Mutating a minibinder against a MarR family regulator

The target is a MarR family DNA-binding transcriptional regulator from Marinobacterium.

Target sequence: MTDDKVSAAENEQINFGVLDCLLGYKLRRAQMVFFDSFSAACSDLGISPGLFGVLVVVKENPGLTQTAVAKALGNDRSAMVAVVDRLESMELIERRPSKKDRRSYALYMTPHGKTFFNGLLERVRAHEDELCQYLESGEKKQLLDMLDRFPR

Starting binder: DEARTDRQINAAFYNHERNRMIAASLKGSGLDPRAYERAAAALIREARRLIRLLRRLKRERWRRTGEPPPR

Every structure described here, like every gain, loss or tie, is a computational estimate rather than a measurement.

1. The first candidate changes binder Asp6 to Ile and Lys58 to Phe. In the starting design, the initial parent, these form salt bridges with target Arg86 and Asp85, respectively. The candidate ranks worse and has no reliably predicted pose. Replacing charged partners with hydrophobic groups probably suits this polar patch poorly.

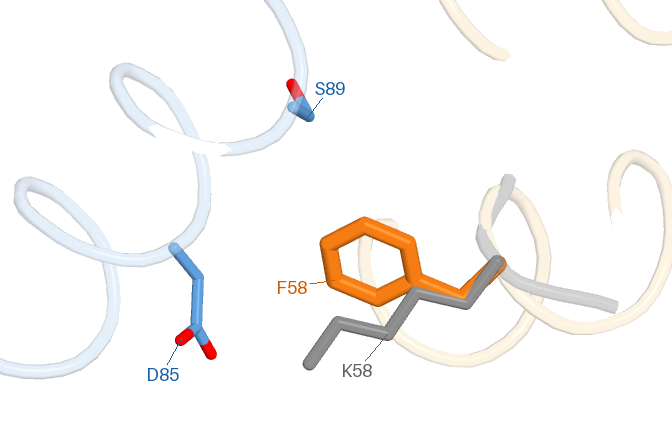
Lys58 to Phe near target Asp85 and Ser89, with the old side chain gray, the new one orange and target residues blue. Throughout, dashed lines are the polar contacts of just the one model drawn; some don't hold up in repeat predictions, and the text doesn't count them.

2. Asp6 to Gln alters the residue that pairs with target Arg86 through a salt bridge and a backbone hydrogen bond. It underperforms in silico, and its placement is uncertain. Glutamine can hydrogen bond but is neutral, suggesting that the negative charge matters.

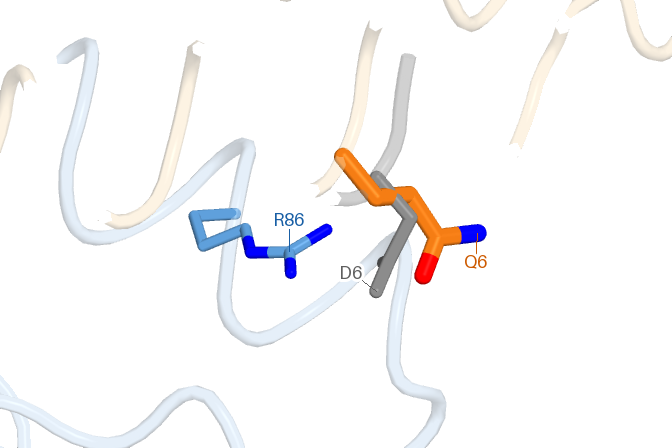
Asp6 to Gln beside target Arg86.

3. Glu17 to Ser shortens a first-helix residue that lies against target Phe35 and hydrogen bonds to target Ser48 and the Gly50 backbone. This candidate ranks better and becomes the parent. Serine keeps the Phe35 and Gly50 contacts. Elsewhere, binder Arg20 gains hydrogen bonds to target Gly74 and Asn75, and binder Ile44 meets target Ser78, while binder Leu54 and Lys58 lose contacts. The smaller side chain may let the helices settle differently.

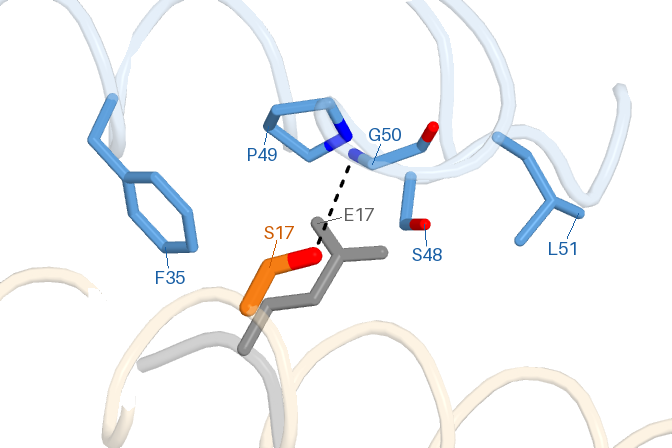
Glu17 to Ser near target Phe35, Ser48 and Gly50.

4. Ile9 to Gln, Asn10 to Thr, Arg18 to Ala and Pro70 to His come together. In the parent, Ile9 and Asn10 contact target Arg86, Arg18 engages target Phe35 and Asp36, and loop residue Pro70 grazes target Glu91. The result ranks far worse, with no dependable pose. Losing the Arg18 salt bridge to Asp36 is one plausible cause among several.

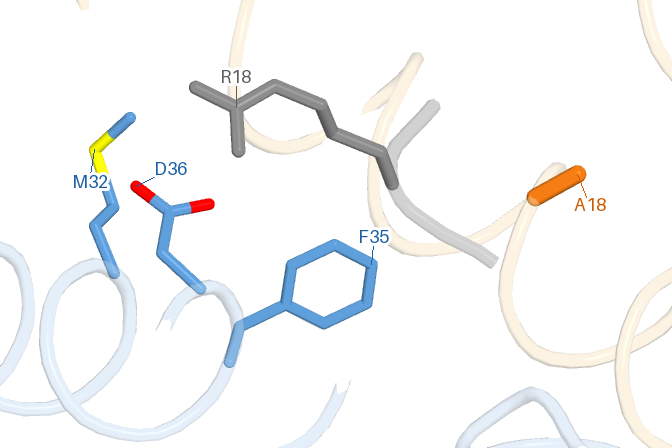
Arg18 to Ala, overlaid on the parent's pose, near target Met32, Phe35 and Asp36.

5. This candidate combines Phe13 to Gln, Tyr14 to Thr, Ser17 to Phe and Arg18 to Phe. Binder Phe13 nestles among target Leu51, Ala82, Val83 and Arg86, while the other three contact target Ser39, Gly50, Phe35 and Asp36 between them. It underperforms heavily in silico and cannot be placed with confidence. A polar glutamine may fit poorly in the largely nonpolar site, though no mutation is isolated.

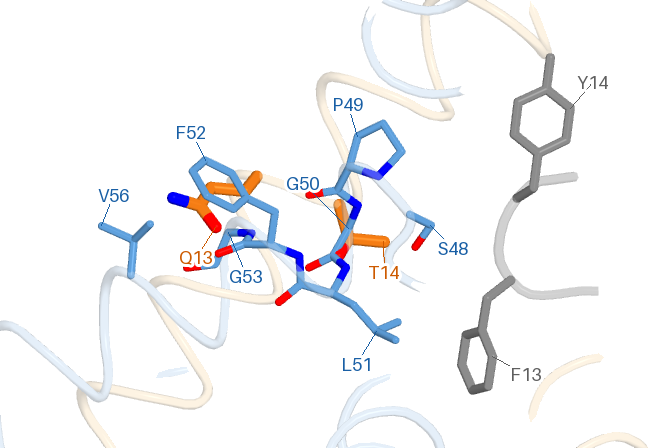
Tyr14 to Thr and Phe13 to Gln, overlaid on the parent's pose, near target Ser48, Pro49 and Leu51.

6. The mutations are Phe13 to Pro, Tyr14 to Trp, Arg20 to Asn and Pro70 to Lys. The old residues touch, in order, the target's Leu51 patch, Ser39, Gly74 with Asn75, and, faintly, Glu91. The ranking is far worse, and no clear binding arrangement emerges. Proline removes an aromatic ring and tends to break helices, so it is a reasonable suspect.

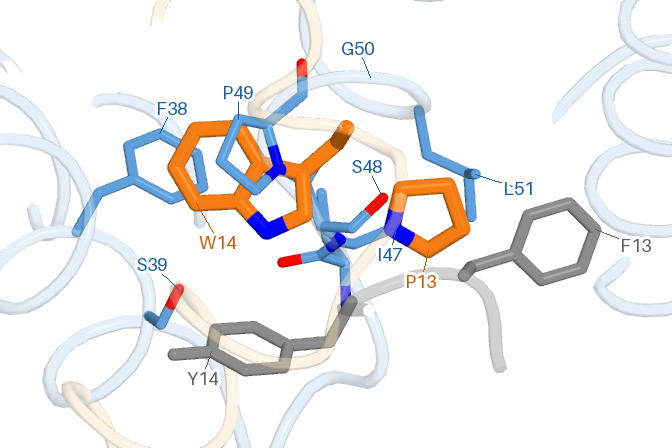
Tyr14 to Trp and Phe13 to Pro, overlaid on the parent's pose, near target Ser39, Pro49 and Leu51.

7. Asn10 to Gln and Met21 to Asp on the first helix join Arg48 to Gln and Leu54 to Tyr on the second. Asn10 contacts target Gly46 and Arg86, and Met21 covers target Gln31, Met32 and Phe35. Arg48 reaches target Ser78 and Ala82, and Leu54 brushes target Arg86. The candidate ranks far worse, without a trustworthy pose. Putting a charge against target Met32 and Phe35 could contribute.

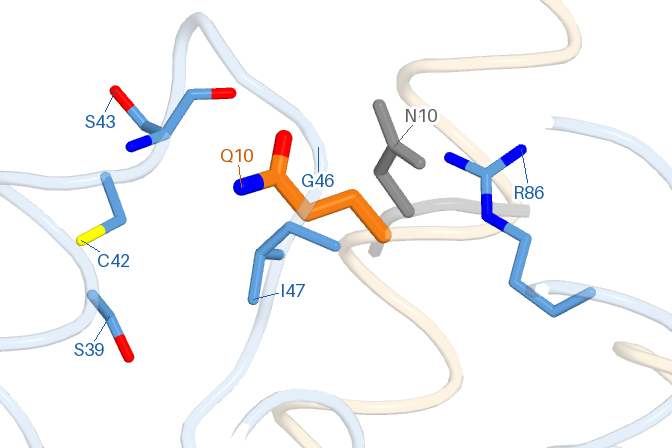
Asn10 to Gln near target Ser43, Gly46 and Arg86.

8. Asp6 to Glu lengthens the salt bridge partner of target Arg86, and Tyr14 to Phe removes the hydroxyl from a ring resting on target Ser39. The pair outperforms the parent in silico and is carried forward. Glu6 keeps the bridge, while Phe14 spreads across target Ser39, Ser43, Ile47, Ser48 and Pro49. Broader packing may help, as may the acid's longer reach.

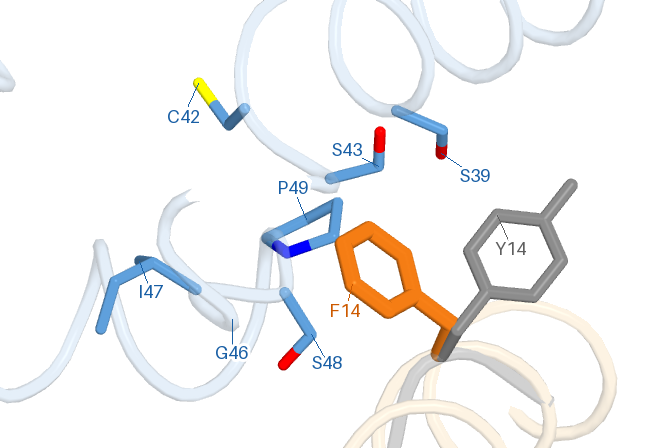
Tyr14 to Phe near target Ser39, Ser43, Ile47 and Pro49.

9. Next come Phe13 to Thr, Phe14 to Thr, Arg18 to Tyr and Arg55 to Asn. The two rings cover the target's Leu51 and Pro49 patches, Arg18 pairs with target Asp36, and Arg55 only skims target Asp85 and Glu88. This combination ranks far worse, its position unresolved. Threonine is small and a weak helix former, so both packing and helix stability may suffer.

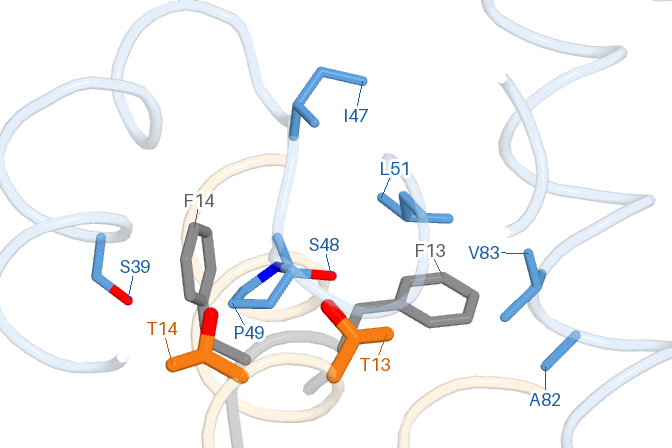
Phe14 to Thr and Phe13 to Thr near target Ser39, Pro49, Leu51 and Val83.

10. Phe14 to Trp and Ser17 to Asn accompany Pro70 to Gln and Arg71 to Lys. Phe14 lies on the target's Pro49 patch and Ser17 meets target Phe35 and Gly50, while both tail residues contact target Glu91. In silico, the candidate underperforms by a wide margin. Larger side chains might crowd the target loop, but there is no reliable pose to confirm it.

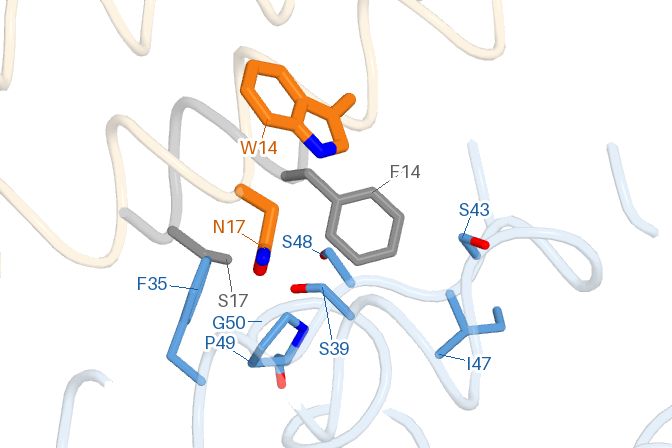
Phe14 to Trp and Ser17 to Asn, overlaid on the parent's pose, near target Phe35, Ser39 and Pro49.

11. Phe13 to Trp enlarges the ring against target Leu51, Ala82, Val83 and Arg86, and Arg18 to His replaces the partner of target Phe35 and Asp36. The pair ranks far worse and yields no convincing complex. Tryptophan may be too bulky, and the shorter, mostly neutral histidine is unlikely to preserve the salt bridge.

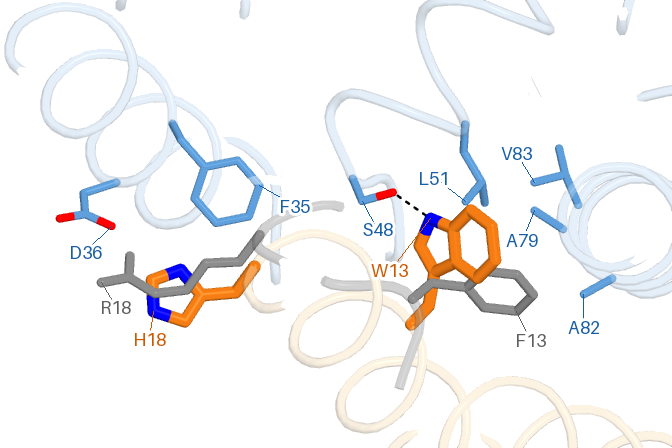
Phe13 to Trp and Arg18 to His near target Phe35, Asp36, Leu51 and Ala82.

12. Ser17 to Glu restores the original residue where serine contacts target Phe35 and the Gly50 backbone. It ranks far worse than the parent. Glutamate regains the hydrogen bond to target Ser48, and binder Arg18 and Leu54 recover some packing, but binder Ile44 leaves target Ser78, Ala79 and Ala82. That loss on the second helix may outweigh the gains.

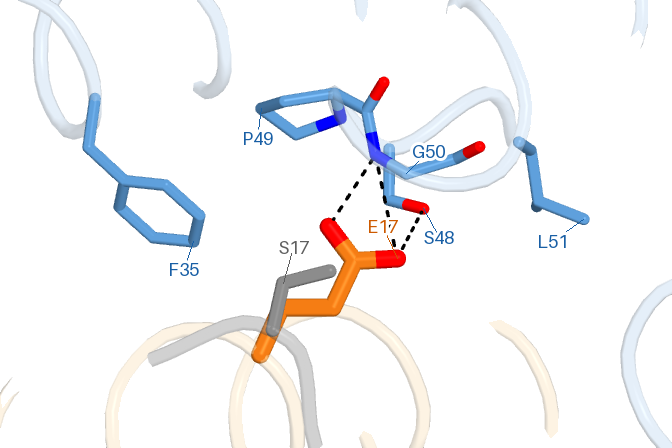
Ser17 to Glu near target Phe35, Ser48 and Gly50.

13. Here Ser17 to Glu comes with Thr5 to Val, Ala41 to Asp and Trp62 to Arg. Ser17 touches target Phe35 and Gly50, and the others have no persistent target contact. The candidate outperforms in silico and becomes the parent. Glu17 again bonds to target Ser48, but now binder Ile44 stays packed. Binder Arg18 gains target Met32 and binder Arg55 bridges to target Glu88, while binder Arg20 and Arg71 each lose a hydrogen bond. Asp41 sits near target Asp76, a like charge. The accompanying mutations apparently offset the cost of Glu17, although their own contacts do not explain how.

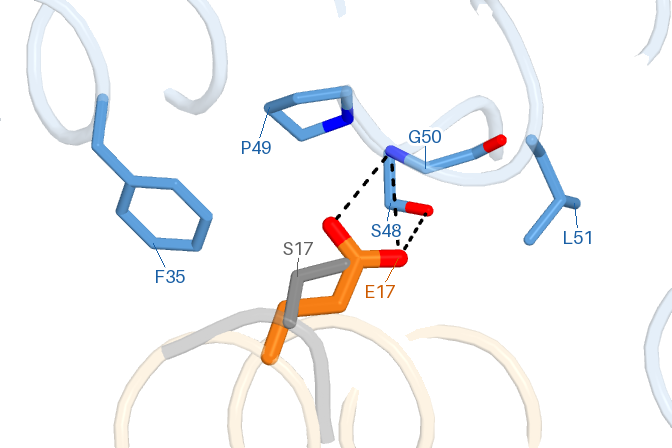
Ser17 to Glu beside target Phe35, Ser48, Pro49 and Gly50.

14. Glu17 to Lys reverses the charge beside target Ser48 and Gly50, and Arg18 to Lys alters the residue on target Met32, Phe35 and Asp36. A far worse ranking follows. Lys18 keeps those contacts, but Lys17 retains only Phe35, and binder Arg55 loses its bridge to target Asp85. The target loop probably prefers a hydrogen bond acceptor, which the lysine side chain lacks.

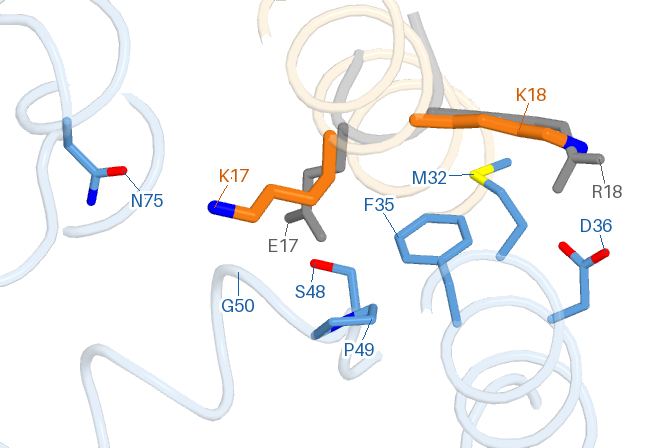
Glu17 to Lys and Arg18 to Lys near target Phe35, Asp36, Ser48 and Gly50.

15. Ile44 to Arg changes a second-helix residue seated on target Ser78, Ala79 and Ala82. It strongly underperforms in silico. Arg44 loses Ala79, and binder Arg48 trades packing against target Val81 for a salt bridge with target Asp85. This surface of small residues seems to favor a compact hydrophobic partner.

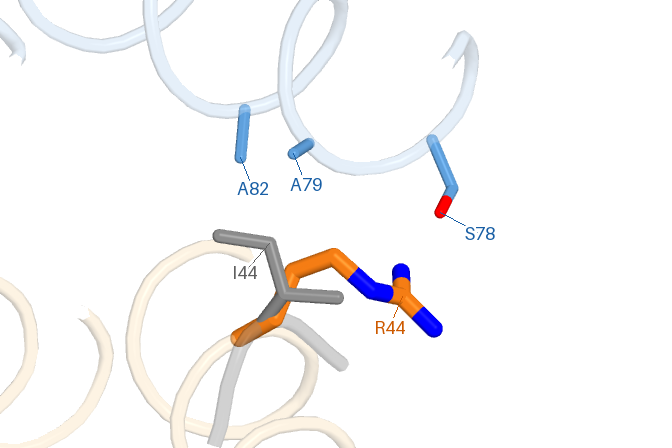
Ile44 to Arg near target Ser78, Ala79 and Ala82.

16. Ile9 to Leu and Ile51 to Thr alter two residues lying against target Arg86, with Ile51 also touching target Asp85. The candidate ranks worse. Leu9 keeps its contact, but Thr51 holds only Asp85, to whose backbone binder Arg55 adds a hydrogen bond. Reduced packing around Arg86 is a possible cause.

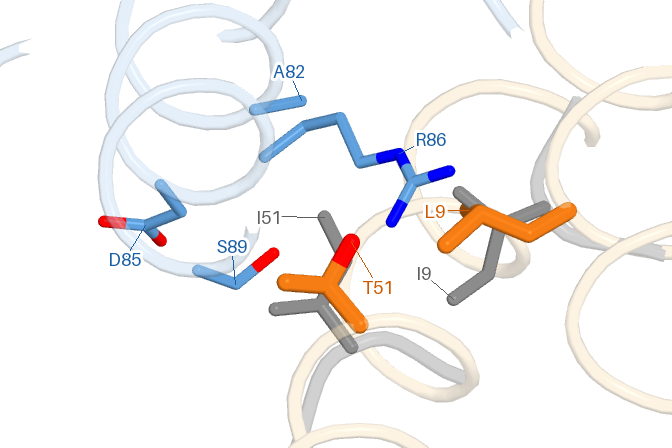
Ile51 to Thr and Ile9 to Leu near target Asp85 and Arg86.

17. Phe14 to Asn replaces the ring on target Ser39, Ile47, Ser48 and Pro49 with a small amide. It ranks about level with the parent, which is retained. Asn14 hydrogen bonds to Ser39 and touches Ser48, while binder Asn10 loses its bond to target Arg86. The new polar contact may compensate for lost packing.

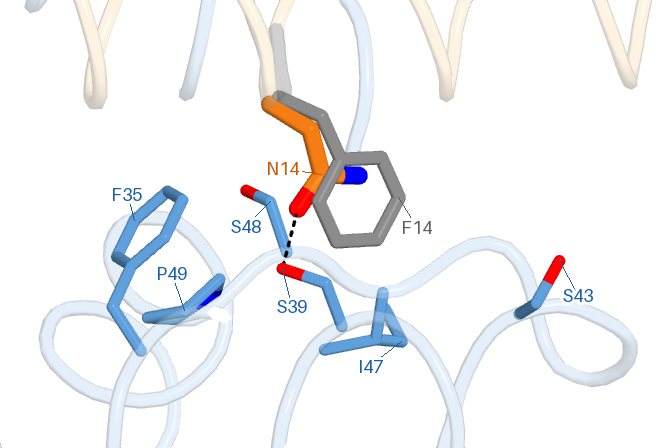
Phe14 to Asn near target Ser39, Ser48 and Pro49.

18. Phe14 to Leu puts an aliphatic side chain in place of the same ring on target Ser39, Ile47, Ser48 and Pro49. The ranking is essentially unchanged, and the parent stays. Leucine reaches only Ser39 and Ser48, and binder Asn10 again loses its bond to target Arg86. The ring therefore appears dispensable in this parent.

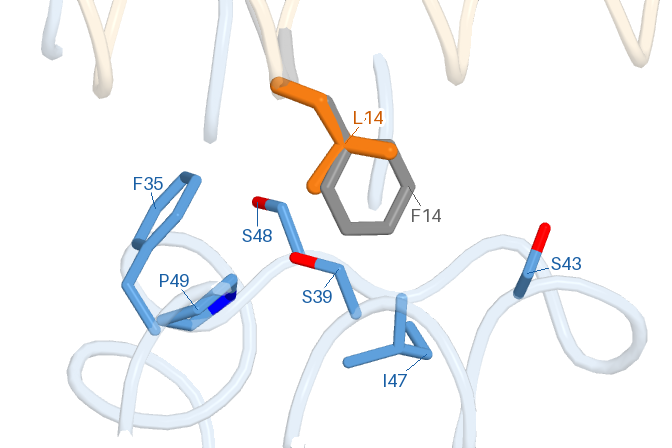
Phe14 to Leu near target Ser39, Ile47 and Ser48.

The best design is candidate 13, which ranks far better than the start and has a confidently predicted interface. It carries Thr5 to Val, Asp6 to Glu, Tyr14 to Phe, Ala41 to Asp and Trp62 to Arg, with position 17 back at Glu.

Final binder: DEARVERQINAAFFNHERNRMIAASLKGSGLDPRAYERAADALIREARRLIRLLRRLKRERRRRTGEPPPR

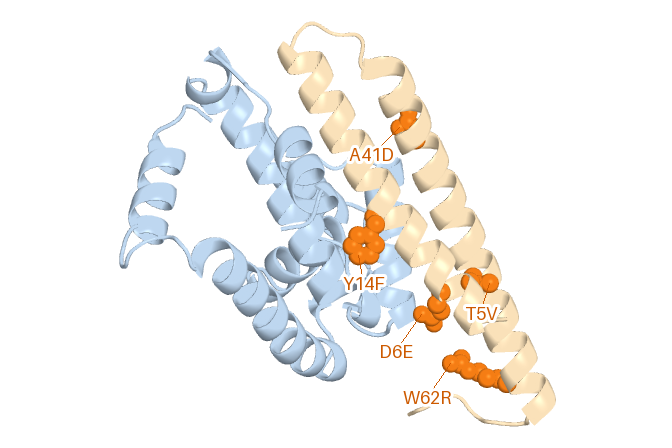
The final complex, with the target pale blue, the binder pale orange and side chains that differ from the start as orange spheres.

On the binder's first helix, the predictions favor an acid at position 6 for target Arg86 and a hydrogen bond acceptor at 17 for the target's Gly50 backbone, either Ser or Glu depending on the rest of the sequence. They also favor keeping Phe13 on the target's Leu51 patch, Arg18 beside target Asp36 and Met21 against target Phe35, although these were changed only in combinations. Position 14 accepts Phe, Leu or Asn.

On the second helix, the predictions favor hydrophobic packing from Ile44 and probably Ile51, with Arg48 reaching target Ser78 and Arg55 pairing with target Asp85 and Glu88. They disfavor neutralizing position 6 or placing Arg at 44 and, less certainly, replacing Phe13 or placing Lys at 17.